# Shaping a nanobody interface against glutaredoxin-3

The target is glutaredoxin-3 from Pseudomonadota, a member of a family of small thiol-based redox proteins.

Target sequence, which may be one domain of the protein: MSLKIVVYSKSACPQCESAKMLLKTRSLAYEEIKIDDEAERMAFYEKCGPSVRQMPQVFINDQRVGGLAGLQAALAQLSQ

The binder is a nanobody of 112 residues, with the starting sequence: EVQLVESGGGLVQAGGSLRLSCVASGITSSDDQLAWYRQPPGNERDWVATIGPAFTSYADSVKGRFTVSRDNAKNTLYLQMNSLEPEDTATYYCWDDDNVIWGQGTLVTVSS

Predicted starting complex, target first:
């Protein structure tokens, strides 16, 4: 089964870089969508859910897994 | 401002148990994804476990020995560590994925 991974990010975001590095270390391809405009980013957070207010936001097969800790959890489940 | 404070670290013999706590202060949500990470001496910070509103996941190295839990009424995240091994020696950090913040860490030393 192939994975579709999308990382939503912004500039000056250390956790975004960590998420991308984690994926690179596991040789997993991903698409990055950088949202630096504040209004667009706030609208994106609202679509994601009531607790979402930070980057990164990672999607695997169109399901939001969350930020760095959510990505770690999702990858651990996939490697089982 | 959100702050995370870990406690409960200490010296324990191999095979022993220890429970870590992480108390959050400030504005947090019961829907936040929370996690434990650890940094062994001289090494990178490693993921240990994540707990979200509807799921819990563990790194392979701790699965079956560690249990993460949360008490939303106390804004506290717990890590129950059983069957500790010397390789579990590390500074343990809690992490809030939704506030993008680390705690200060608590040291766990497991002696043989």
């Amino acid at each position: 089964m192939s994975l579709k991974i999308v990382v939503y990010s912004k500039s000056a975001c250390p956790q975004c870089e960590s998420a991308k590095m984690l994926l690179k270390t596991r040789s997993l391809a991903y698409e990055e969508i950088k949202i630096d405009d504040e209004a667009e980013r706030m609208a994106f957070y609202e679509k994601c859910g009531p607790s979402v207010r930070q980057m990164p936001q990672v999607f695997i097969n169109d399901q939001r897994v969350g930020g760095l800790a959510g990505l770690q959890a999702a990858l651990a489940q996939l490697s089982q | 401002e959100v702050q995370l404070v870990e406690s409960g670290g200490g010296l324990v013999q191999a095979g022993g148990s220890l429970r870590l706590s992480c108390v959050a202060s400030g504005i947090t949500s019961s829907d936040d994804q929370l996690a434990w990470y650890r940094q062994p001496p001289g090494n990178e910070r490693d993921w240990v476990a994540t707990i979200g509103p509807a799921f819990t996941s563990y790194a392979d190295s701790v699965k079956g020995r560690f249990t993460v839990s949360r008490d939303n009424a106390k804004n506290t995240l717990y890590l129950q560590m059983n069957s500790l091994e010397p390789e579990d020696t590390a500074t343990y950090y809690c992490w809030d994925d939704d506030n993008v913040i680390w705690g200060q860490g608590t040291l766990v030393t497991v002696s043989s």

The site on the target includes a loop from Pro50 to Gln54, a strand from Gln63 to Gly66, and a helix that begins just after Gly67 and displays Ala69, Gly70, Ala73 and Gln77. Gln15 lies alongside, in another helix. The nanobody meets this surface with its three variable loops, CDR1 to CDR3, and some framework residues. Numbering is sequential along each chain and follows no antibody scheme.

All structures and binding outcomes here are computed predictions, and none is a measurement. Each candidate carries one or two binder mutations, made on the best design so far and compared with it.

## CDR3 and the target's loop

We begin with Asn99Leu, in CDR3. The starting asparagine makes a hydrogen bond to the target's Arg53. This candidate is a poorer predicted binder, and the starting design stays. The calculation finds no reliable placement for it, so there are no new contacts to read. Leucine's side chain cannot form a hydrogen bond, and in this setting it may offer too little in exchange.

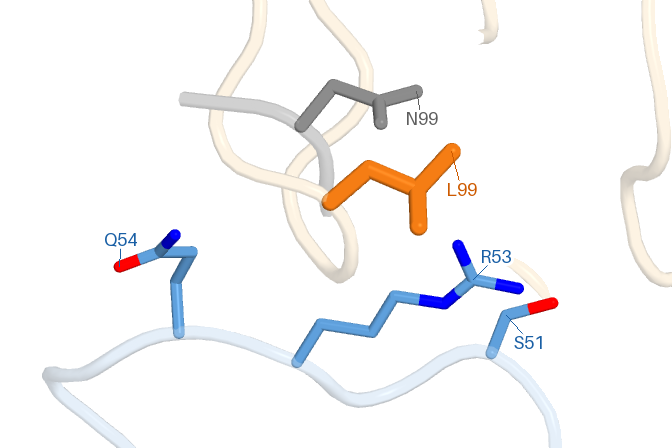
Asn99Leu near the target's Ser51, Arg53 and Gln54, with the old side chain gray, the new one orange and the target's residues blue, as in all the close-ups. Each close-up shows one of several predicted models, with close polar atoms joined by dashes; the discussion ignores those that don't recur across predictions.

Asn99Leu/Val100Ala pairs that mutation with one at the neighboring position, where valine rests against the target's Gln15 and Gln54. The pair is predicted to bind better, and both mutations enter the best design so far. Leu99 now lies against the target's Ser51 and Arg53, while Ala100 keeps only the Gln54 contact. Elsewhere, the binder's Asp32 and Tyr37 gain hydrogen bonds to the target's Ser51 and Gln72, and Asp97 gives up its bond to the target's Leu68 backbone.

The same leucine thus fares differently depending on its neighbor. A smaller residue at 100 plausibly lets the loop settle so that leucine can pack. Val100Ala is not tested alone, so we cannot say whether the leucine adds anything.

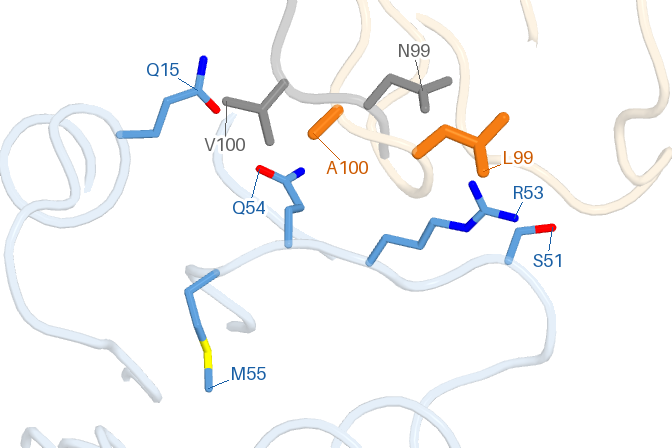
Asn99Leu/Val100Ala with the target's Gln15, Ser51, Arg53, Gln54 and Met55.

## CDR1 and the target's strand

Gln33Val alters a CDR1 residue whose side chain hydrogen-bonds to the backbone of the target's Val65. The result is a predicted gain, and Val33 is carried forward. Valine only grazes the target's Arg64, Val65, Gly66 and Gly70, but the binder's Leu99 acquires a backbone hydrogen bond to Arg53. A shorter side chain may let the surfaces sit together more comfortably, which could be worth more than the glutamine's bond.

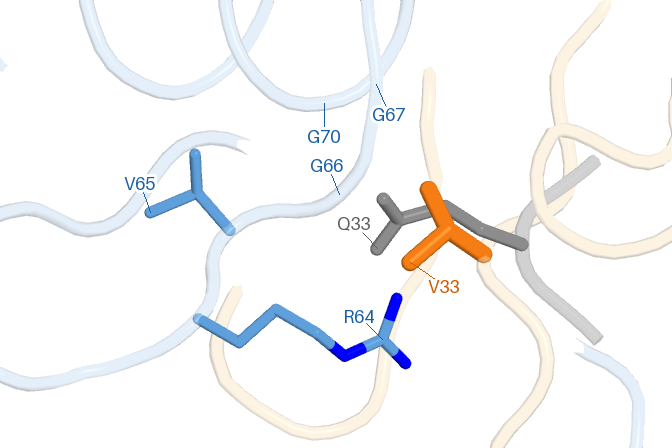
Gln33Val with the target's Arg64, Val65, Gly66, Gly67 and Gly70.

## The target's helix

Ser57Thr/Asp97Ser changes CDR2 and CDR3 together. Ser57 sits against the target's Ala73 and hydrogen-bonds to its backbone and to Gln77. Asp97 bonds to the target's Gln54 and to the backbone of Gly67, Ala69 and Gly70. Predicted binding is much weaker, and neither mutation is kept.

No dependable model of the complex emerges. The first turn of a helix exposes backbone NH groups that suit a negatively charged carboxylate, and a short, neutral serine would probably replace it poorly. Threonine's extra methyl group could also crowd the helix, and this candidate cannot separate the two effects.

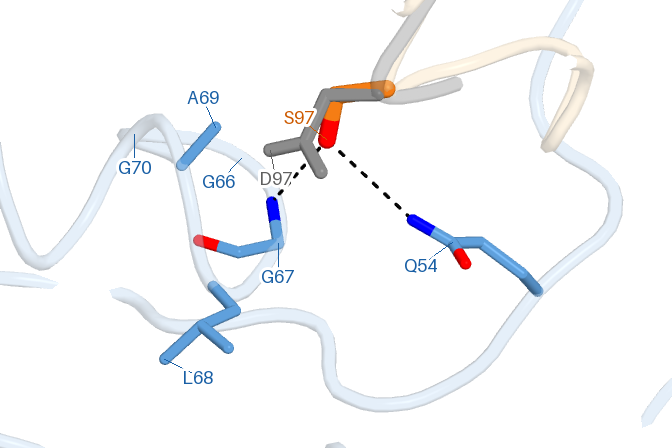
Asp97Ser with the target's Gln54 and its residues Gly66 through Gly70.

In Thr50Ile/Leu99Trp, the CDR2 threonine being replaced hydrogen-bonds to the backbone of the target's Ala69 and touches Ala73. The leucine lies against the target's Ser51 and Arg53, with its backbone bonded to the latter. The calculation strongly disfavors this pair, and it is dropped. Again the binder cannot be placed with any certainty. Isoleucine removes the hydroxyl that bonds to the helix, and tryptophan may be too large beside the target's loop. Either or both could be responsible.

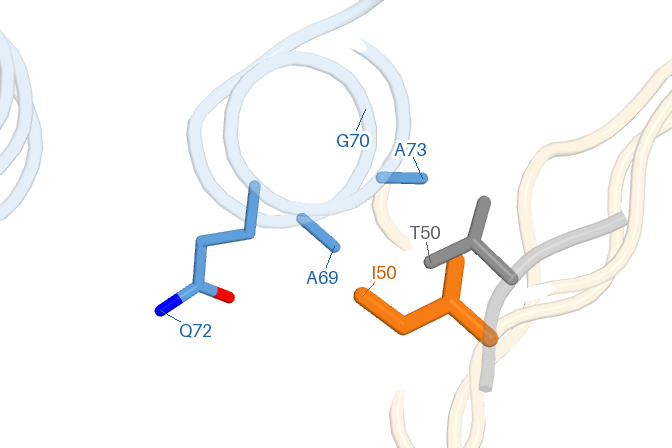
Thr50Ile with the target's Ala69, Gly70, Gln72 and Ala73.

Phe55Ile replaces a CDR2 ring that contacts the target's Val65 and Ala73. Here the predicted gain is large, and Ile55 joins the best design so far. Isoleucine leaves Val65 and lies along the helix, against Ala73, Ala74 and Gln77. Alanines form a low, nonpolar surface, which a compact branched side chain probably fits more snugly than a broad, rigid ring. As this mutation comes alone, the credit belongs to it.

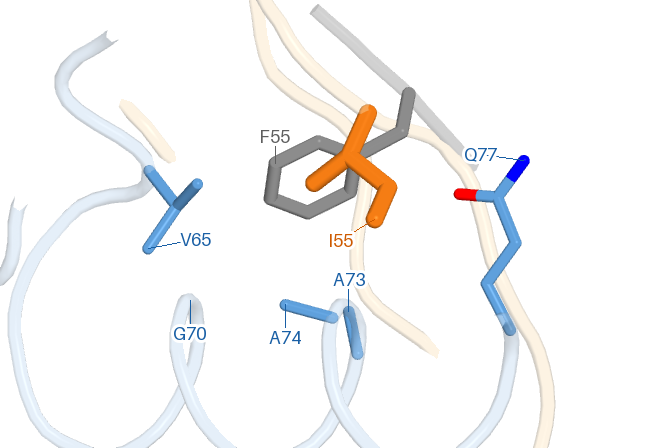
Phe55Ile with the target's Val65, Gly70, Ala73, Ala74 and Gln77.

## Around the target's Arg64 and Gly67

Val33Tyr/Ala100Ser revisits the valine that brushes the target's strand and the alanine that touches its Gln54. This candidate is a far poorer predicted binder and is set aside. Tyr33 covers the target's Arg64, Val65 and Gly66 and hydrogen-bonds to the Arg64 backbone, while Ser100 still touches Gln54. In CDR3, however, Asp97 loses its side-chain bond to Gln54, and Leu99 loses its backbone bond to Arg53. The ring may gain its contacts at the cost of displacing CDR3, although the serine could share the blame.

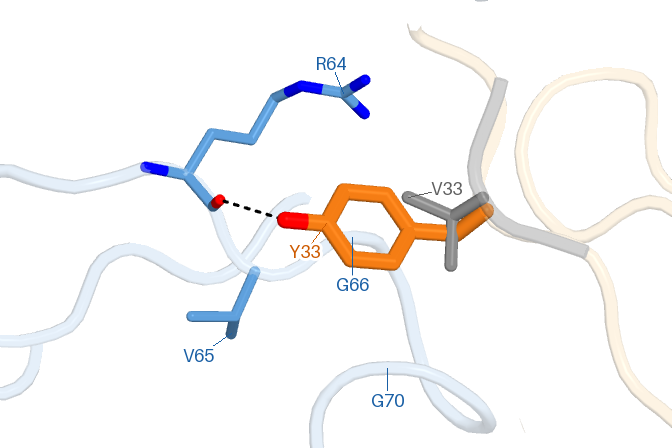
Val33Tyr with the target's Arg64, Val65, Gly66 and Gly70.

Asp98Ser concerns a CDR3 aspartate that forms a salt bridge with the target's Arg64. It also rests on the target's Ser51 and Val52 and makes a backbone-to-backbone hydrogen bond with Arg53. A large predicted loss follows, so Asp98 stays. Serine keeps the packing and the backbone bond but has no charge to pair with Arg64. The bonds from Asp97's side chain to Gln54 and from Leu99 to Arg53 also disappear, which suggests that the salt bridge helps hold its neighbors in position.

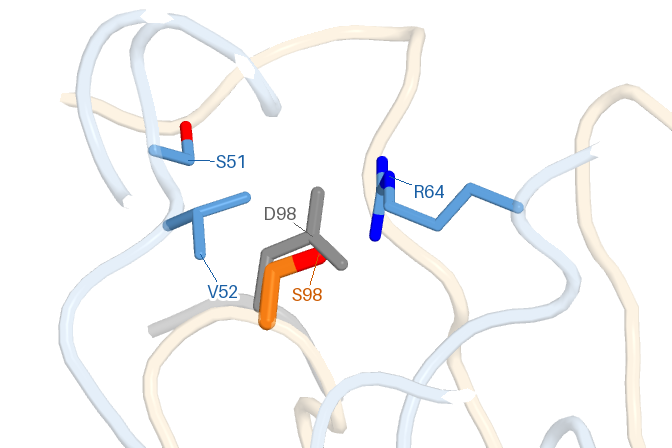
Asp98Ser with the target's Ser51, Val52 and Arg64.

Asp97Phe acts on the adjacent aspartate, which bonds to the target's Gln54 and to the backbone at the start of the helix. The candidate is predicted to bind far worse and is discarded. It yields no trustworthy arrangement of the two proteins. A phenyl ring cannot accept the helix's hydrogen bonds and is probably too bulky for the space. This single mutation also makes it more plausible that losing Asp97 hurt Ser57Thr/Asp97Ser.

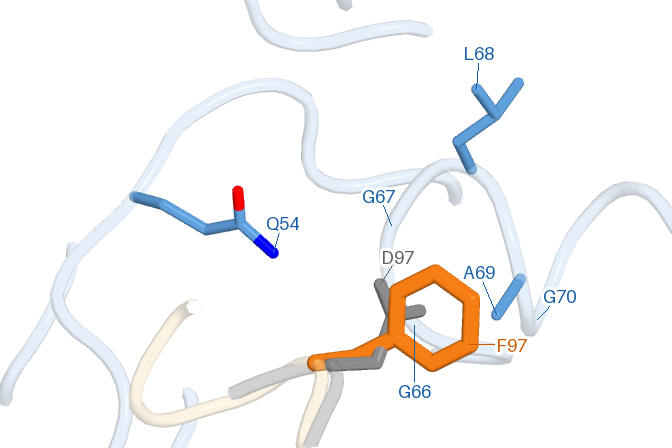
Asp97Phe, laid onto the earlier design's pose, with the target's Gln54 and Gly66 through Gly70.

Thr50Val/Asp98Glu changes the threonine bonded to the target's Ala69 backbone and the aspartate paired with its Arg64. Predicted binding is much weaker, and both original residues remain. Val50 touches only Ala73, having lost the hydrogen bond. Glu98 preserves the salt bridge, yet the Asp97 side-chain bond to Gln54 and the Leu99 bond to Arg53 are gone. The longer acid may push CDR3 out of place, or the missing hydroxyl may loosen the fit on the helix. Keeping the charge is not enough in this pair.

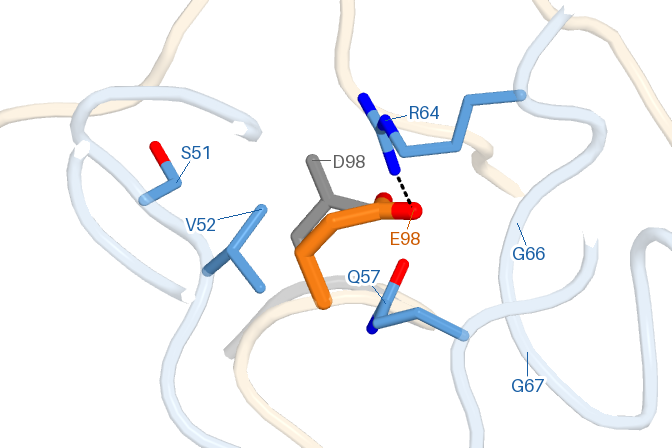
Asp98Glu with the target's Ser51, Val52, Gln57, Arg64, Gly66 and Gly67.

## CDR2 beside the target's Ala76 and Gln77

Tyr58Phe removes the hydroxyl from a CDR2 residue in only faint contact with the target's Ala76. Predicted binding is essentially unchanged, and Tyr58 is retained. Phenylalanine makes the same glancing contact, so the hydroxyl appears to contribute little to the interface.

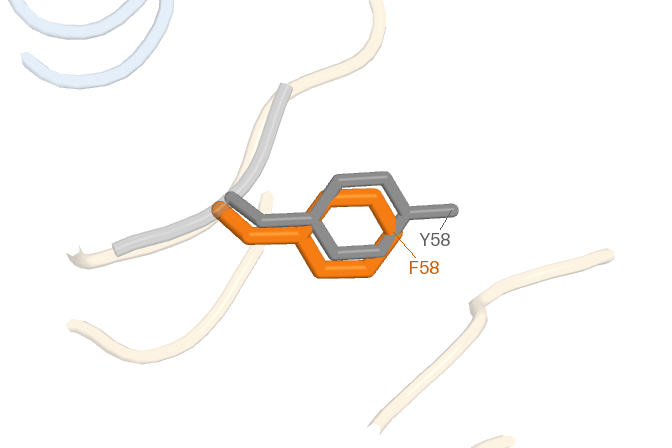
Tyr58Phe, with no target residue close enough to be drawn.

Thr56Leu swaps a residue that just reaches the target's Gln77. The calculation shows no clear preference, and the best design so far keeps its threonine. Leu56 does hydrogen-bond to Gln77, but through its backbone, which requires no particular side chain. The side chain here probably has little to do with the target.

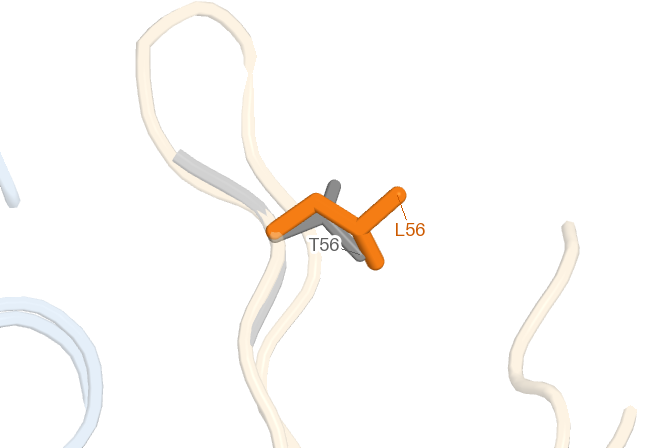
Thr56Leu, with no target residue near enough to appear.

## CDR1 and CDR3 along the strand and loop

Val33Trp changes only the valine that skims the target's Arg64, Val65, Gly66 and Gly70. It is strongly disfavored by the calculation, and Val33 stays. Tryptophan presses against Val65, Gly66 and Gly70, while the binder's Ile55 loses the target's Ala74 and Leu99 loses its bond to Arg53. As with tyrosine, a large ring seems to act as a wedge, making contacts of its own while disturbing others.

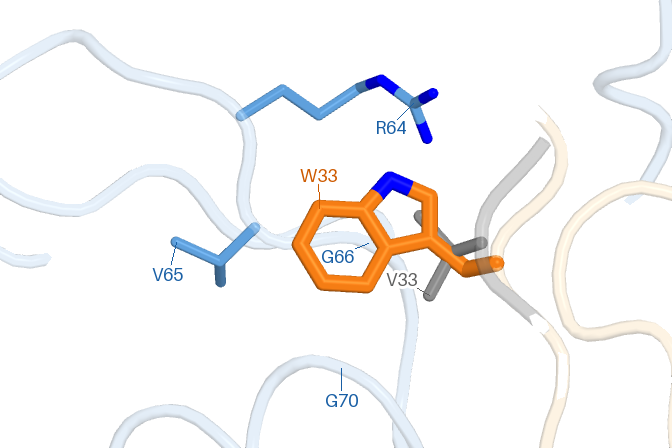
Val33Trp with the target's Arg64, Val65, Gly66 and Gly70.

Asp98Tyr/Ala100Val replaces the salt-bridge partner of the target's Arg64 and returns valine to the position touching its Gln54. The outcome is a large predicted loss, and the pair is not adopted. Tyr98 spreads over the target's Ser51, Val52, Arg64 and Gly66 and hydrogen-bonds to Arg64, but the salt bridge and the backbone bond to Arg53 are lost. Val100 reaches Gln15 again, and Asp97 no longer bonds to Gln54. Both mutations are suspect, since one removes the charge and the other restores the Leu99 and Val100 combination that fared poorly earlier.

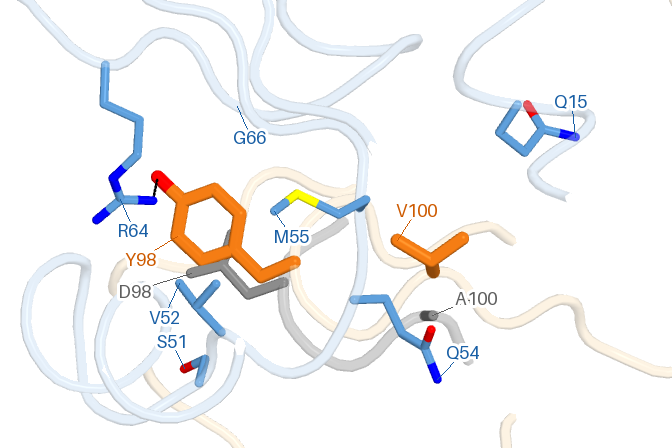
Asp98Tyr/Ala100Val with the target's Gln15, Ser51, Val52, Gln54, Met55, Arg64 and Gly66.

Ser29Asn alters a CDR1 residue resting on the target's Pro50. This candidate is predicted to bind about as well as the best design so far, which keeps Ser29. Asparagine makes the same contact, suggesting that either small polar residue will serve.

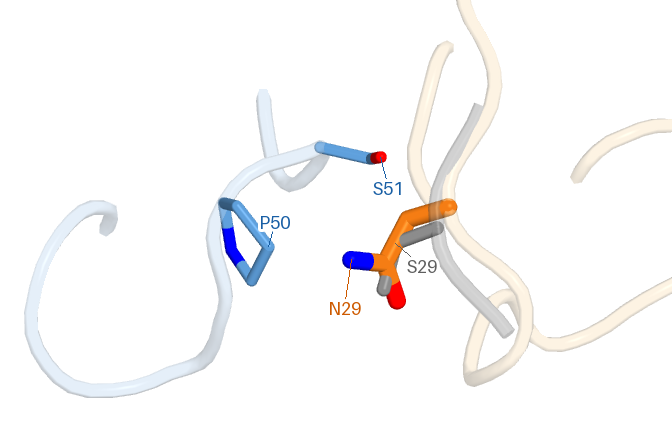
Ser29Asn with the target's Pro50 and Ser51.

Asp98Phe exchanges the aspartate that pairs with the target's Arg64 and lies on its Ser51 and Val52. The result is a much poorer predicted binder, so the aspartate remains. Phenylalanine touches all three residues, and its backbone bonds to Arg53 and Gln54. However, the salt bridge is gone, Asp97 loses its bonds to Gln54, and the binder's Asp32 lets go of Ser51. Added nonpolar contact apparently cannot stand in for a well-placed charge here.

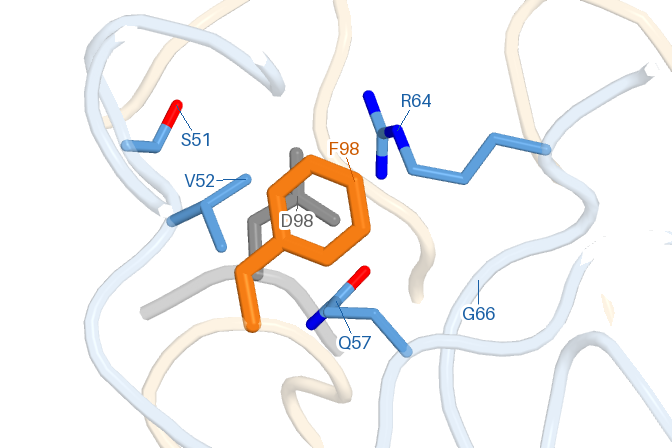
Asp98Phe with the target's Ser51, Val52, Gln57, Arg64 and Gly66.

## The resulting design

The best design overall carries Gln33Val/Phe55Ile/Asn99Leu/Val100Ala. It is predicted to bind far better than the starting nanobody, and its interface is modelled with confidence.

Its sequence is: EVQLVESGGGLVQAGGSLRLSCVASGITSSDDVLAWYRQPPGNERDWVATIGPAITSYADSVKGRFTVSRDNAKNTLYLQMNSLEPEDTATYYCWDDDLAIWGQGTLVTVSS

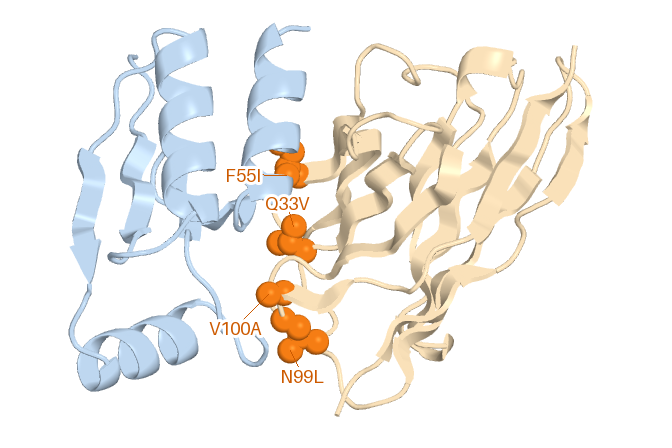
The whole final complex, with the target pale blue, the binder pale orange and the side chains that differ from the start shown as orange spheres.

## What this target wants from a binder

The predictions favor a pair of aspartates in CDR3. Asp97 holds the target's Gln54 and the start of its helix, while Asp98 pairs with Arg64 and lies along the loop. Every candidate that replaces either is a large predicted loss, including the one with glutamate at 98, although that carries a second mutation. Beside them, Leu99 is favored in the company of the small Ala100.

Along the target's helix, the predictions favor the branched, nonpolar Ile55 over phenylalanine. Thr50 and Ser57 supply small hydroxyl side chains that bond to the helix backbone, and they appear worth keeping, though each is changed only as part of a pair. The framework's Tyr37 and Trp47 also rest on this helix but are untested. Facing the strand, the compact Val33 is preferred, while positions 29, 56 and 58 tolerate the substitutions tried.

The calculation argues against aromatic rings at 33, 97 and 98, and against giving up either CDR3 charge. On this surface, rich in glycine and alanine, it favors modest side chains that leave the hydrogen bonds of CDR3 in place.